# Side-chain swaps in a minibinder against a bacterial phosphoesterase

The target is a bacterial phosphoesterase.

Target sequence: MRVAVLSDIHGNLPALEAVLREVEREHPELIVFCGDVASGAMPAETIEALRGLKTVRFVRGNADRGLVEEFDGQEKSPMPGPFAGWCAKQIDREQRDFLASFEDTVAIDAVDGVGSVLFCHASPRNDTDVFTSETPAERVRTLMSGVDADLVVCGHTHMQFDRTVDRLRIVNAGSVGMPYGDPGAYWAMLGPGVNLRRTEYDRDAAAARMRDKRSADADQFAARNVLSVPSVEEALAFMRDMEAKQVASRA

Starting binder: SYEELLDELQDLYYDVYQEYYRDRFADDDDDDDDEVVQALRALLNELYEMMQAVFEKILEEEDAQ

Predicted structure:
């Protein structure tokens, strides 16, 4: 079985379209989305593109949950600030229900050259745990406790990695729509083995489409995630601080 | 220019957003009552309103073409 993995699209429909053209040429038996699909420049349009796909499974990300909670008017939504409110106003109830239908995890038994795979957003435990390629093995063991799979595939931190801790392989697919480092749309192809991918797309044309929404929210997304891409060094510094706070909060 | 001003506001908004997010959601504990988190939220909202206003000026100039 061959599986395409897309994560952290964040409403970047042009990036998603470019990746899906490459996915089509790979002829996978299944596409798994590891969450955070809609919150970004083009929430409604991205959701509709995803709803049109067949042979797909969706893992819930924290931003998917947050957008649903923001739509539902919950004060303690995990999506901060006025951008979350703007995203929620862009979608309707059917689109909200689509996001709310996402699974906590997806398990696939027999991926060619890999074996069994557990797909999650952040970690097998929840949709918020932060860990990176630099995270000490001891913490990774804690986050992966009880996993009965050959491979865990995740997203959330928007940086691709492929590492092994003990006998468990852990892969981050990276971000389709909101990456760090070299520009492009990051994803993965599973079978045979693990194949990390980066698809180029016309970023100027994408930003122009986002400007055409005539919204400062969409323009901000384009300026800081499409036309400009933050460095891996900045991302790792941010994620280390987040991770340290998560570890410290265990009272 | 309005485009240059927007670029500066977007940069600052991004930085404040990252700081707010980190302080607000670093763990499962909800810190809505934290004075620093509240101050960052207020600043974020103010920057957001300024971005909206500047962006509208840019659209007005484009529509006048």

All structures and outcomes here are computed, so each verdict comes from a model and none from a laboratory measurement.

## Helix 1 and the target's Q220

The first mutant swaps Q to T at position 10 and D to N at position 30. Binder Q10, in helix 1, hydrogen-bonds to target D219 and Q220, while loop residue D30 grazes target K76. The mutant is predicted to bind worse than the starting design, which remains the reference. T10 keeps a bond to Q220, but it is probably too short to reach D219. N30 makes no lasting contact.

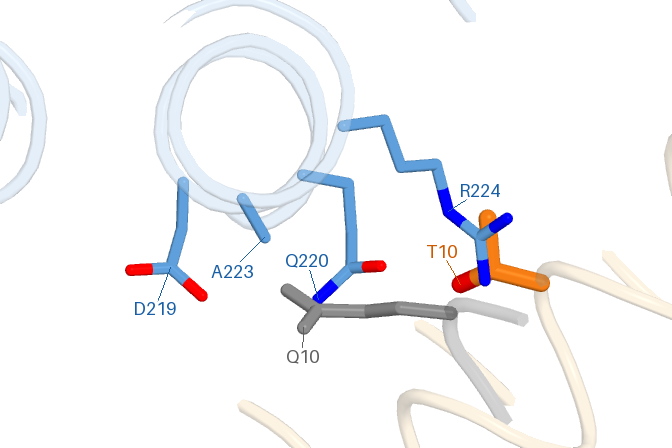
Q to T at position 10 near target D219, Q220 and R224, with the old side chain gray, the new one orange and target residues blue. The close-ups each come from a single predicted structure, whose polar contacts are dashed; the text follows the consensus of the predictions, so the two can differ.

The next pair is Q to Y at position 10 and Y to R at position 14, where the tyrosine lies against target R224. Predicted binding is far worse. Y10 rests on target Q220 and R224 without glutamine's hydrogen bonds, and R14 brings a positive charge up to R224. Either could be costly.

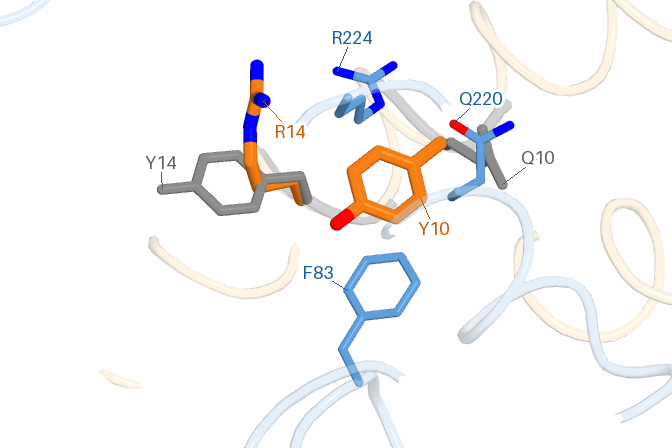
Q to Y at position 10 and Y to R at position 14, with target F83, Q220 and R224.

Another mutant combines F to M at position 25 with M to K at position 51. The old residues touch target S77 and P78, and target Q220, respectively. It is predicted to bind worse. M25 shifts toward target M242 and K51 pairs with target D217, but binder E3 and D7 lose their salt bridges to target R211 and R224, which may outweigh the gains.

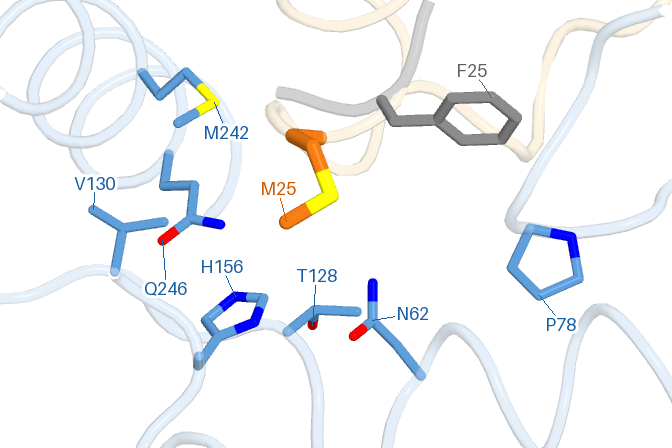
F to M at position 25, with target P78, T128, M242 and Q246.

## Helix 2 and the target's 211–219 stretch

The swaps N to D at position 45 and Q to V at position 52 replace residues that only brush target P82 and A216. This mutant is predicted to bind better and becomes the reference. D45 has no stable partner and V52 still just skims A216, so the contacts do not explain the gain.

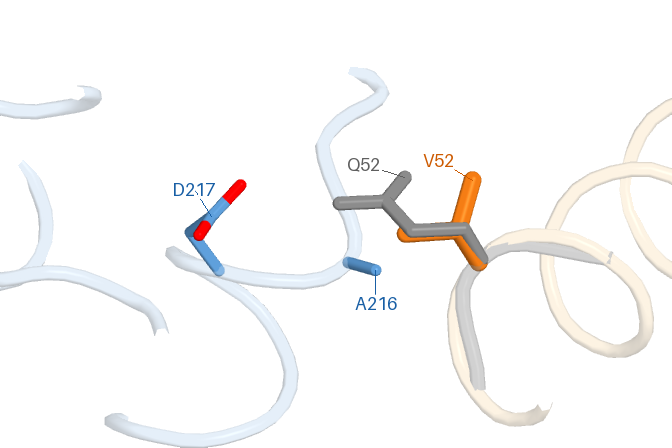
Q to V at position 52, beside target A216 and D217.

Farther along, L to R at position 59 accompanies E to V at position 62. The leucine leans on target R214, and the glutamate forms a salt bridge with target R211. The model predicts worse binding. R59 now faces a like charge in R214, and V62 loses the bridge. Both changes seem ill suited to this positive patch.

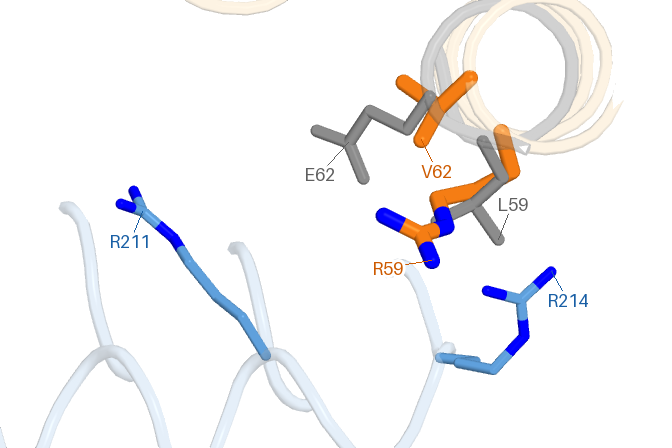
L to R at position 59 and E to V at position 62, with target R211 and R214.

## The target's P80 loop and C-terminal helix

Next come Y to L at position 17 and R to V at position 41. Both old residues contact target P80, and the arginine also bonds to the backbone of target S77. Predicted binding is about the same, and the reference stays. Neither replacement holds on to the target, suggesting that these contacts are dispensable.

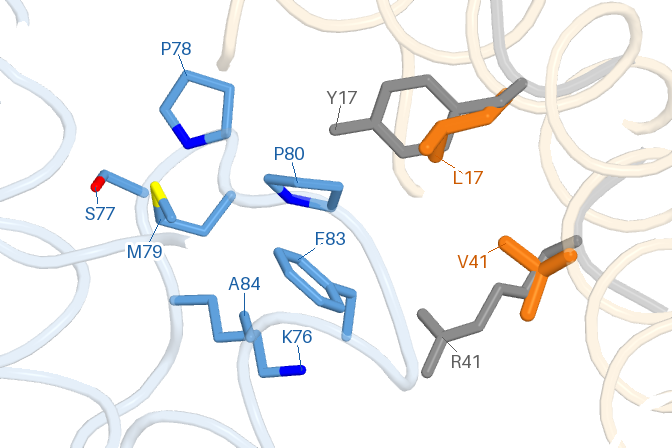
Y to L at position 17 and R to V at position 41, by target S77 and P80.

A further mutant carries Y to R at position 20 and A to M at position 26. The tyrosine meets target P78 and P80, and the alanine nestles against target M242 and K245. It is predicted to bind far worse. The model cannot place this binder reliably, so lost ring packing and crowding by methionine are only possible causes.

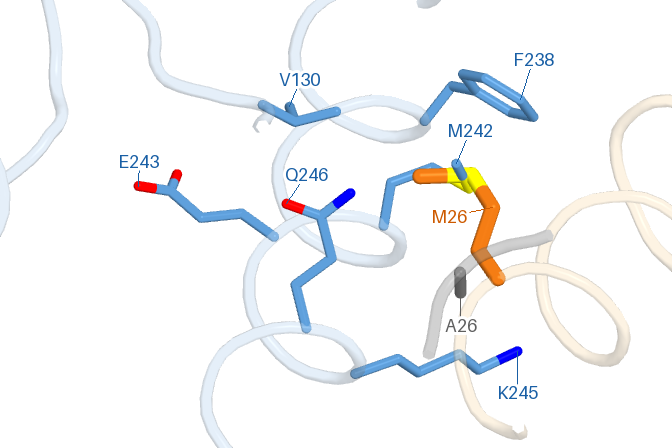
A to M at position 26, overlaid on the reference pose near target M242 and K245.

The lone swap D to N at position 27 alters a loop residue resting on target S249. It leaves predicted binding essentially unchanged and is not kept. N27 gives up the contact, so neither that contact nor the charge appears essential.

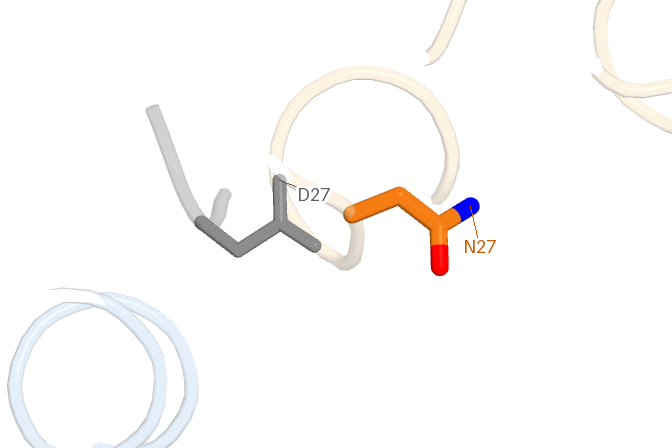
D to N at position 27, with no target residue near enough to draw.

## Contacts along both helices

Here Q to I at position 10 joins Q to K at position 18. The first glutamine bonds to target D219, and the second lies on target F238. The mutant is predicted to bind far worse. K18 gains a salt bridge to target E234, but I10 cannot bond to D219, and binder D7 lets go of target R224. All three replacements at position 10 lose the D219 bond, which suggests that it matters, although none is tested alone.

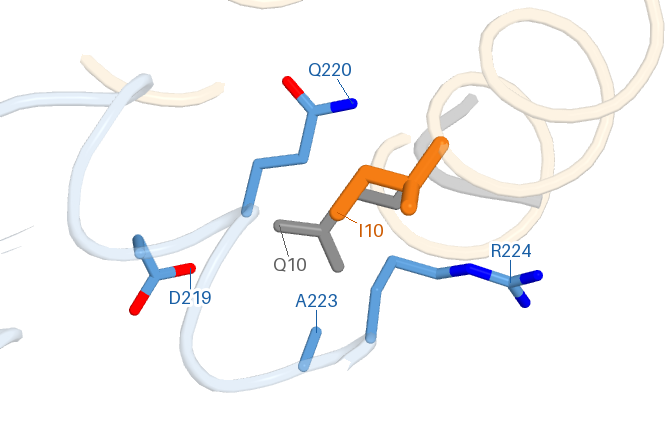
Q to I at position 10, with target D219, Q220 and R224.

The swaps D to Q at position 23 and F to D at position 25 replace a salt-bridge partner of target K245 and a ring lying on target P78 and M79. Binding is expected to be worse. Both new residues make only glancing contact, so the loss of the charge pair, the nonpolar packing or both is the likely cost.

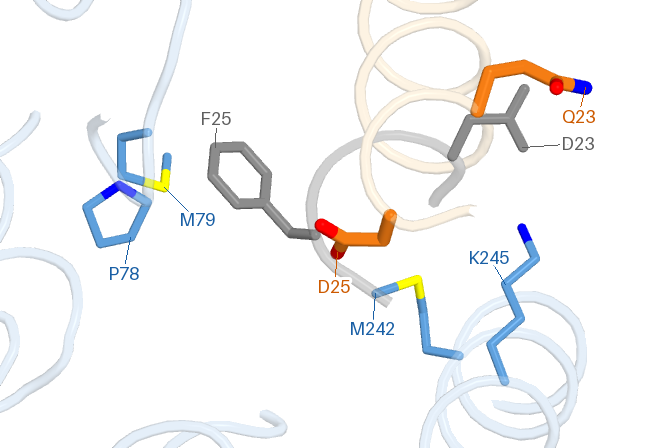
D to Q at position 23 and F to D at position 25, with target P78, M79 and K245.

With F to H at position 55, the swap falls on a ring cradled by target R211, R214, S215, A216 and D219. This mutant is predicted to bind worse. H55 keeps all of these neighbors but R211, which also loses its bridge to binder E3. A smaller, more polar ring probably fills the site less well.

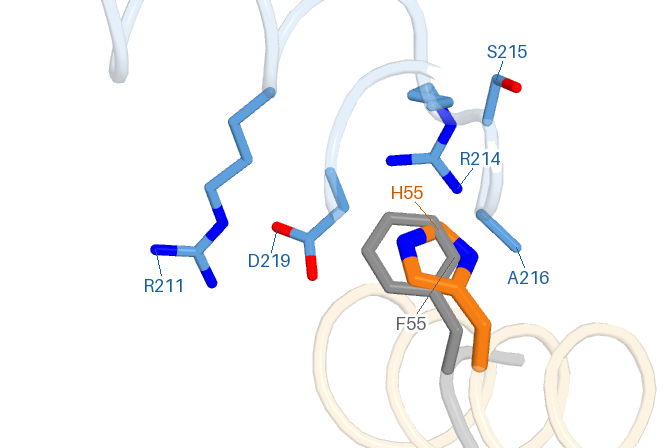
F to H at position 55, among target R211, R214, S215, A216 and D219.

The single swap R to F at position 41 removes the arginine that touches target S77 and P80. Predicted binding is better, and the mutant becomes the reference. F41 has no persistent target contact. Binder Y21, however, gains a hydrogen bond to the backbone of target P80, while binder Y17 and Y20 leave that proline. The benefit may be indirect, through a resettling of helix 1 against the target loop.

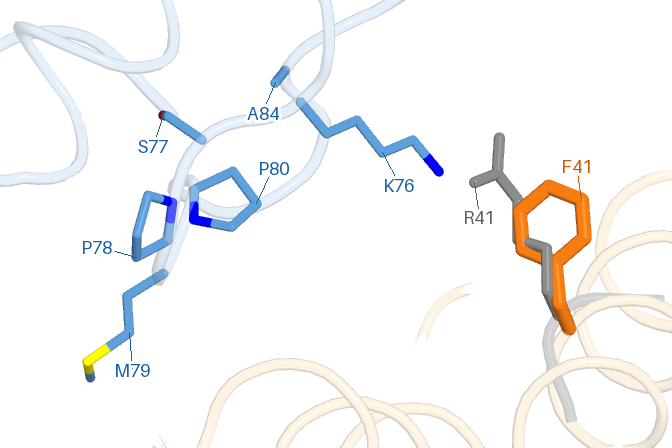
R to F at position 41, near target S77, M79 and P80.

## The binder's loop and the interface edges

One mutant pairs D to L at position 28 with M to L at position 50. The aspartate bonds to target S249 and forms a salt bridge with target R250, while the methionine has no regular target partner. Predicted binding holds about level, and the reference stands. Neither leucine engages the target, so the loop's lost contacts carry no apparent cost here.

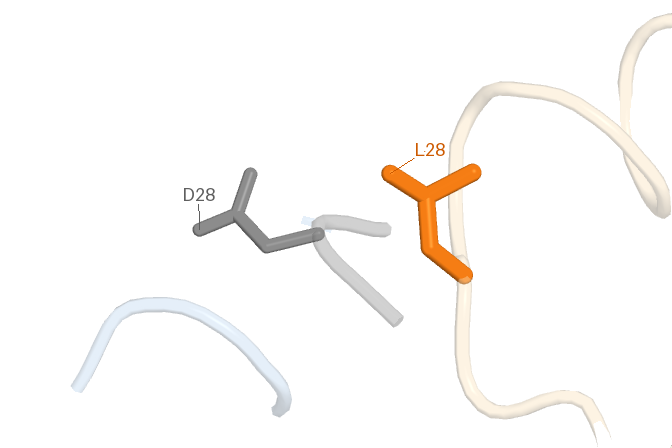
D to L at position 28, with no target residue close enough to show.

The swaps D to Y at position 27 and V to M at position 52 change residues that sit against target S249 and A216. The result is worse predicted binding. Y27 finds no partner, M52 scarcely reaches A216, and binder Y21 loses its hold on target M79 and P80. The bulkier side chains may shift the binder.

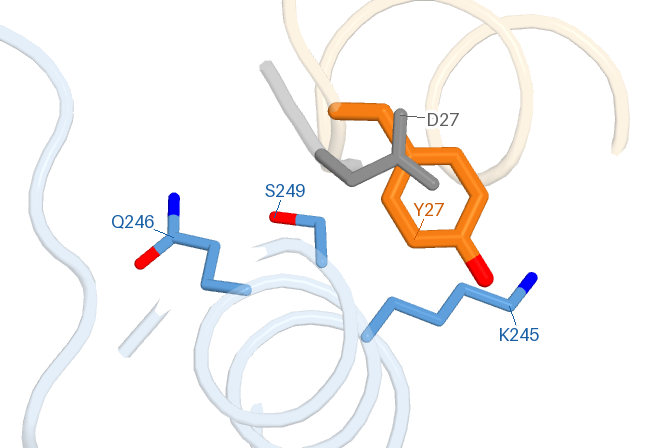
D to Y at position 27, near target K245, Q246 and S249.

The swap E to R at position 3 reverses the charge of a residue paired with target R211. The mutant is predicted to bind worse. R3 reaches target D219 but sits near the like-charged R211, and binder D7 loses its bonds to target R224. The new salt bridge apparently cannot compensate.

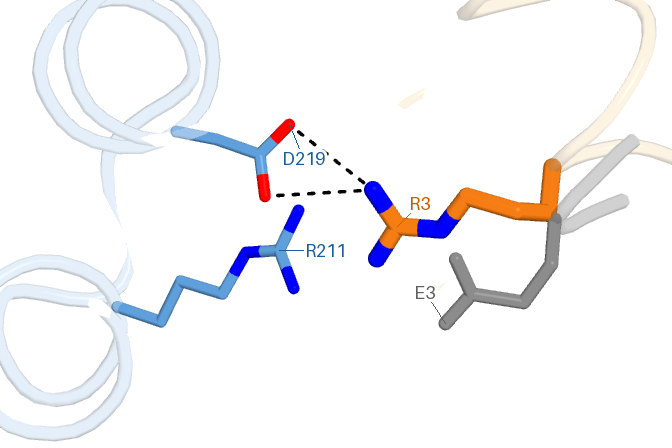
E to R at position 3, with target R211 and D219.

In helix 2, A to G at position 42 trims a residue with no stable target contact. The prediction shows little change, and the swap is not kept. G42 also stays clear of the target, and glycine's usual cost to a helix is not evident.

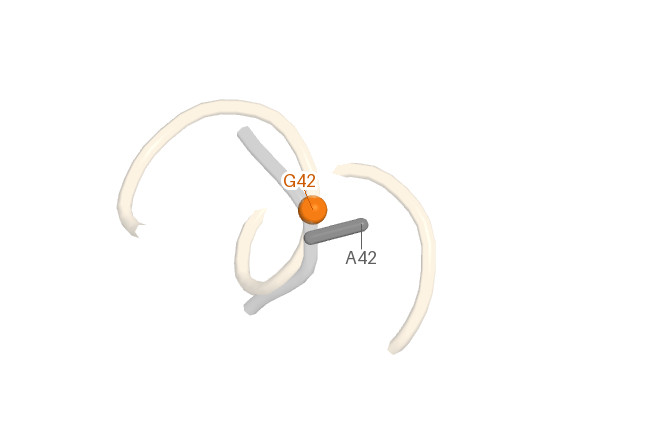
A to G at position 42, with no target residue within drawing range.

The swap D to L at position 28 is also made alone, again removing the partner of target S249 and R250. This mutant is predicted to bind far worse, and no reliable pose emerges. The same swap is tolerated alongside L50, and the contacts do not explain the difference, so the importance of binder D28 remains uncertain.

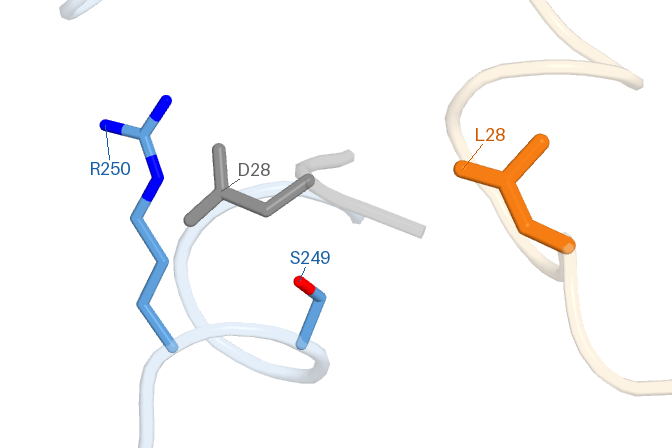
D to L at position 28, overlaid on the reference pose by target S249 and R250.

## What the target favors

The best design carries N to D at position 45, Q to V at position 52 and R to F at position 41. It is predicted to bind better than the start, with a confidently modelled interface.

Final binder: SYEELLDELQDLYYDVYQEYYRDRFADDDDDDDDEVVQALFALLDELYEMMVAVFEKILEEEDAQ

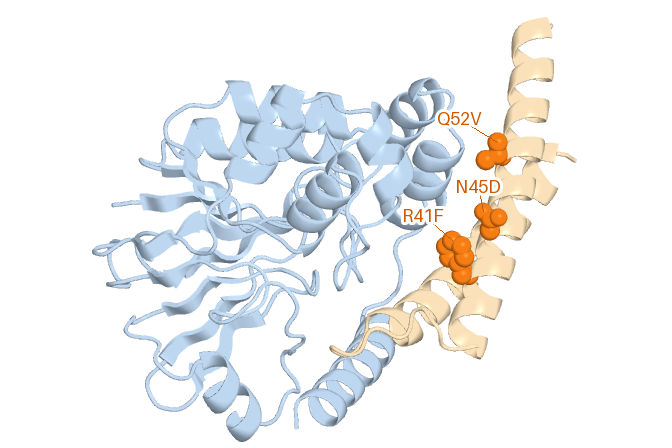
The final complex, with the target pale blue, the binder pale orange and the changed side chains as orange spheres.

The predictions favor acidic side chains opposite the target's positive residues: binder E3 and E62 at R211, D63 at R214, D7 and D11 at R224, D23 at K245 and, less certainly, D28 at R250. Of these pairings, those of D7, D11 and D63 are never tested directly.

They also favor glutamine at binder position 10 for hydrogen bonds to target D219 and Q220, phenylalanine at 55 for the target's 211–219 stretch, and aromatic rings at 21 and 25 against target M79 and P80. Phenylalanine is preferred to arginine at 41, and small residues appear safer at 26 and 52, though those two are only changed in pairs.

The main thing to avoid is a positive charge beside the target's arginines, as at binder positions 3, 14 and 59. A new salt bridge is no assurance of better predicted binding when established ones break elsewhere.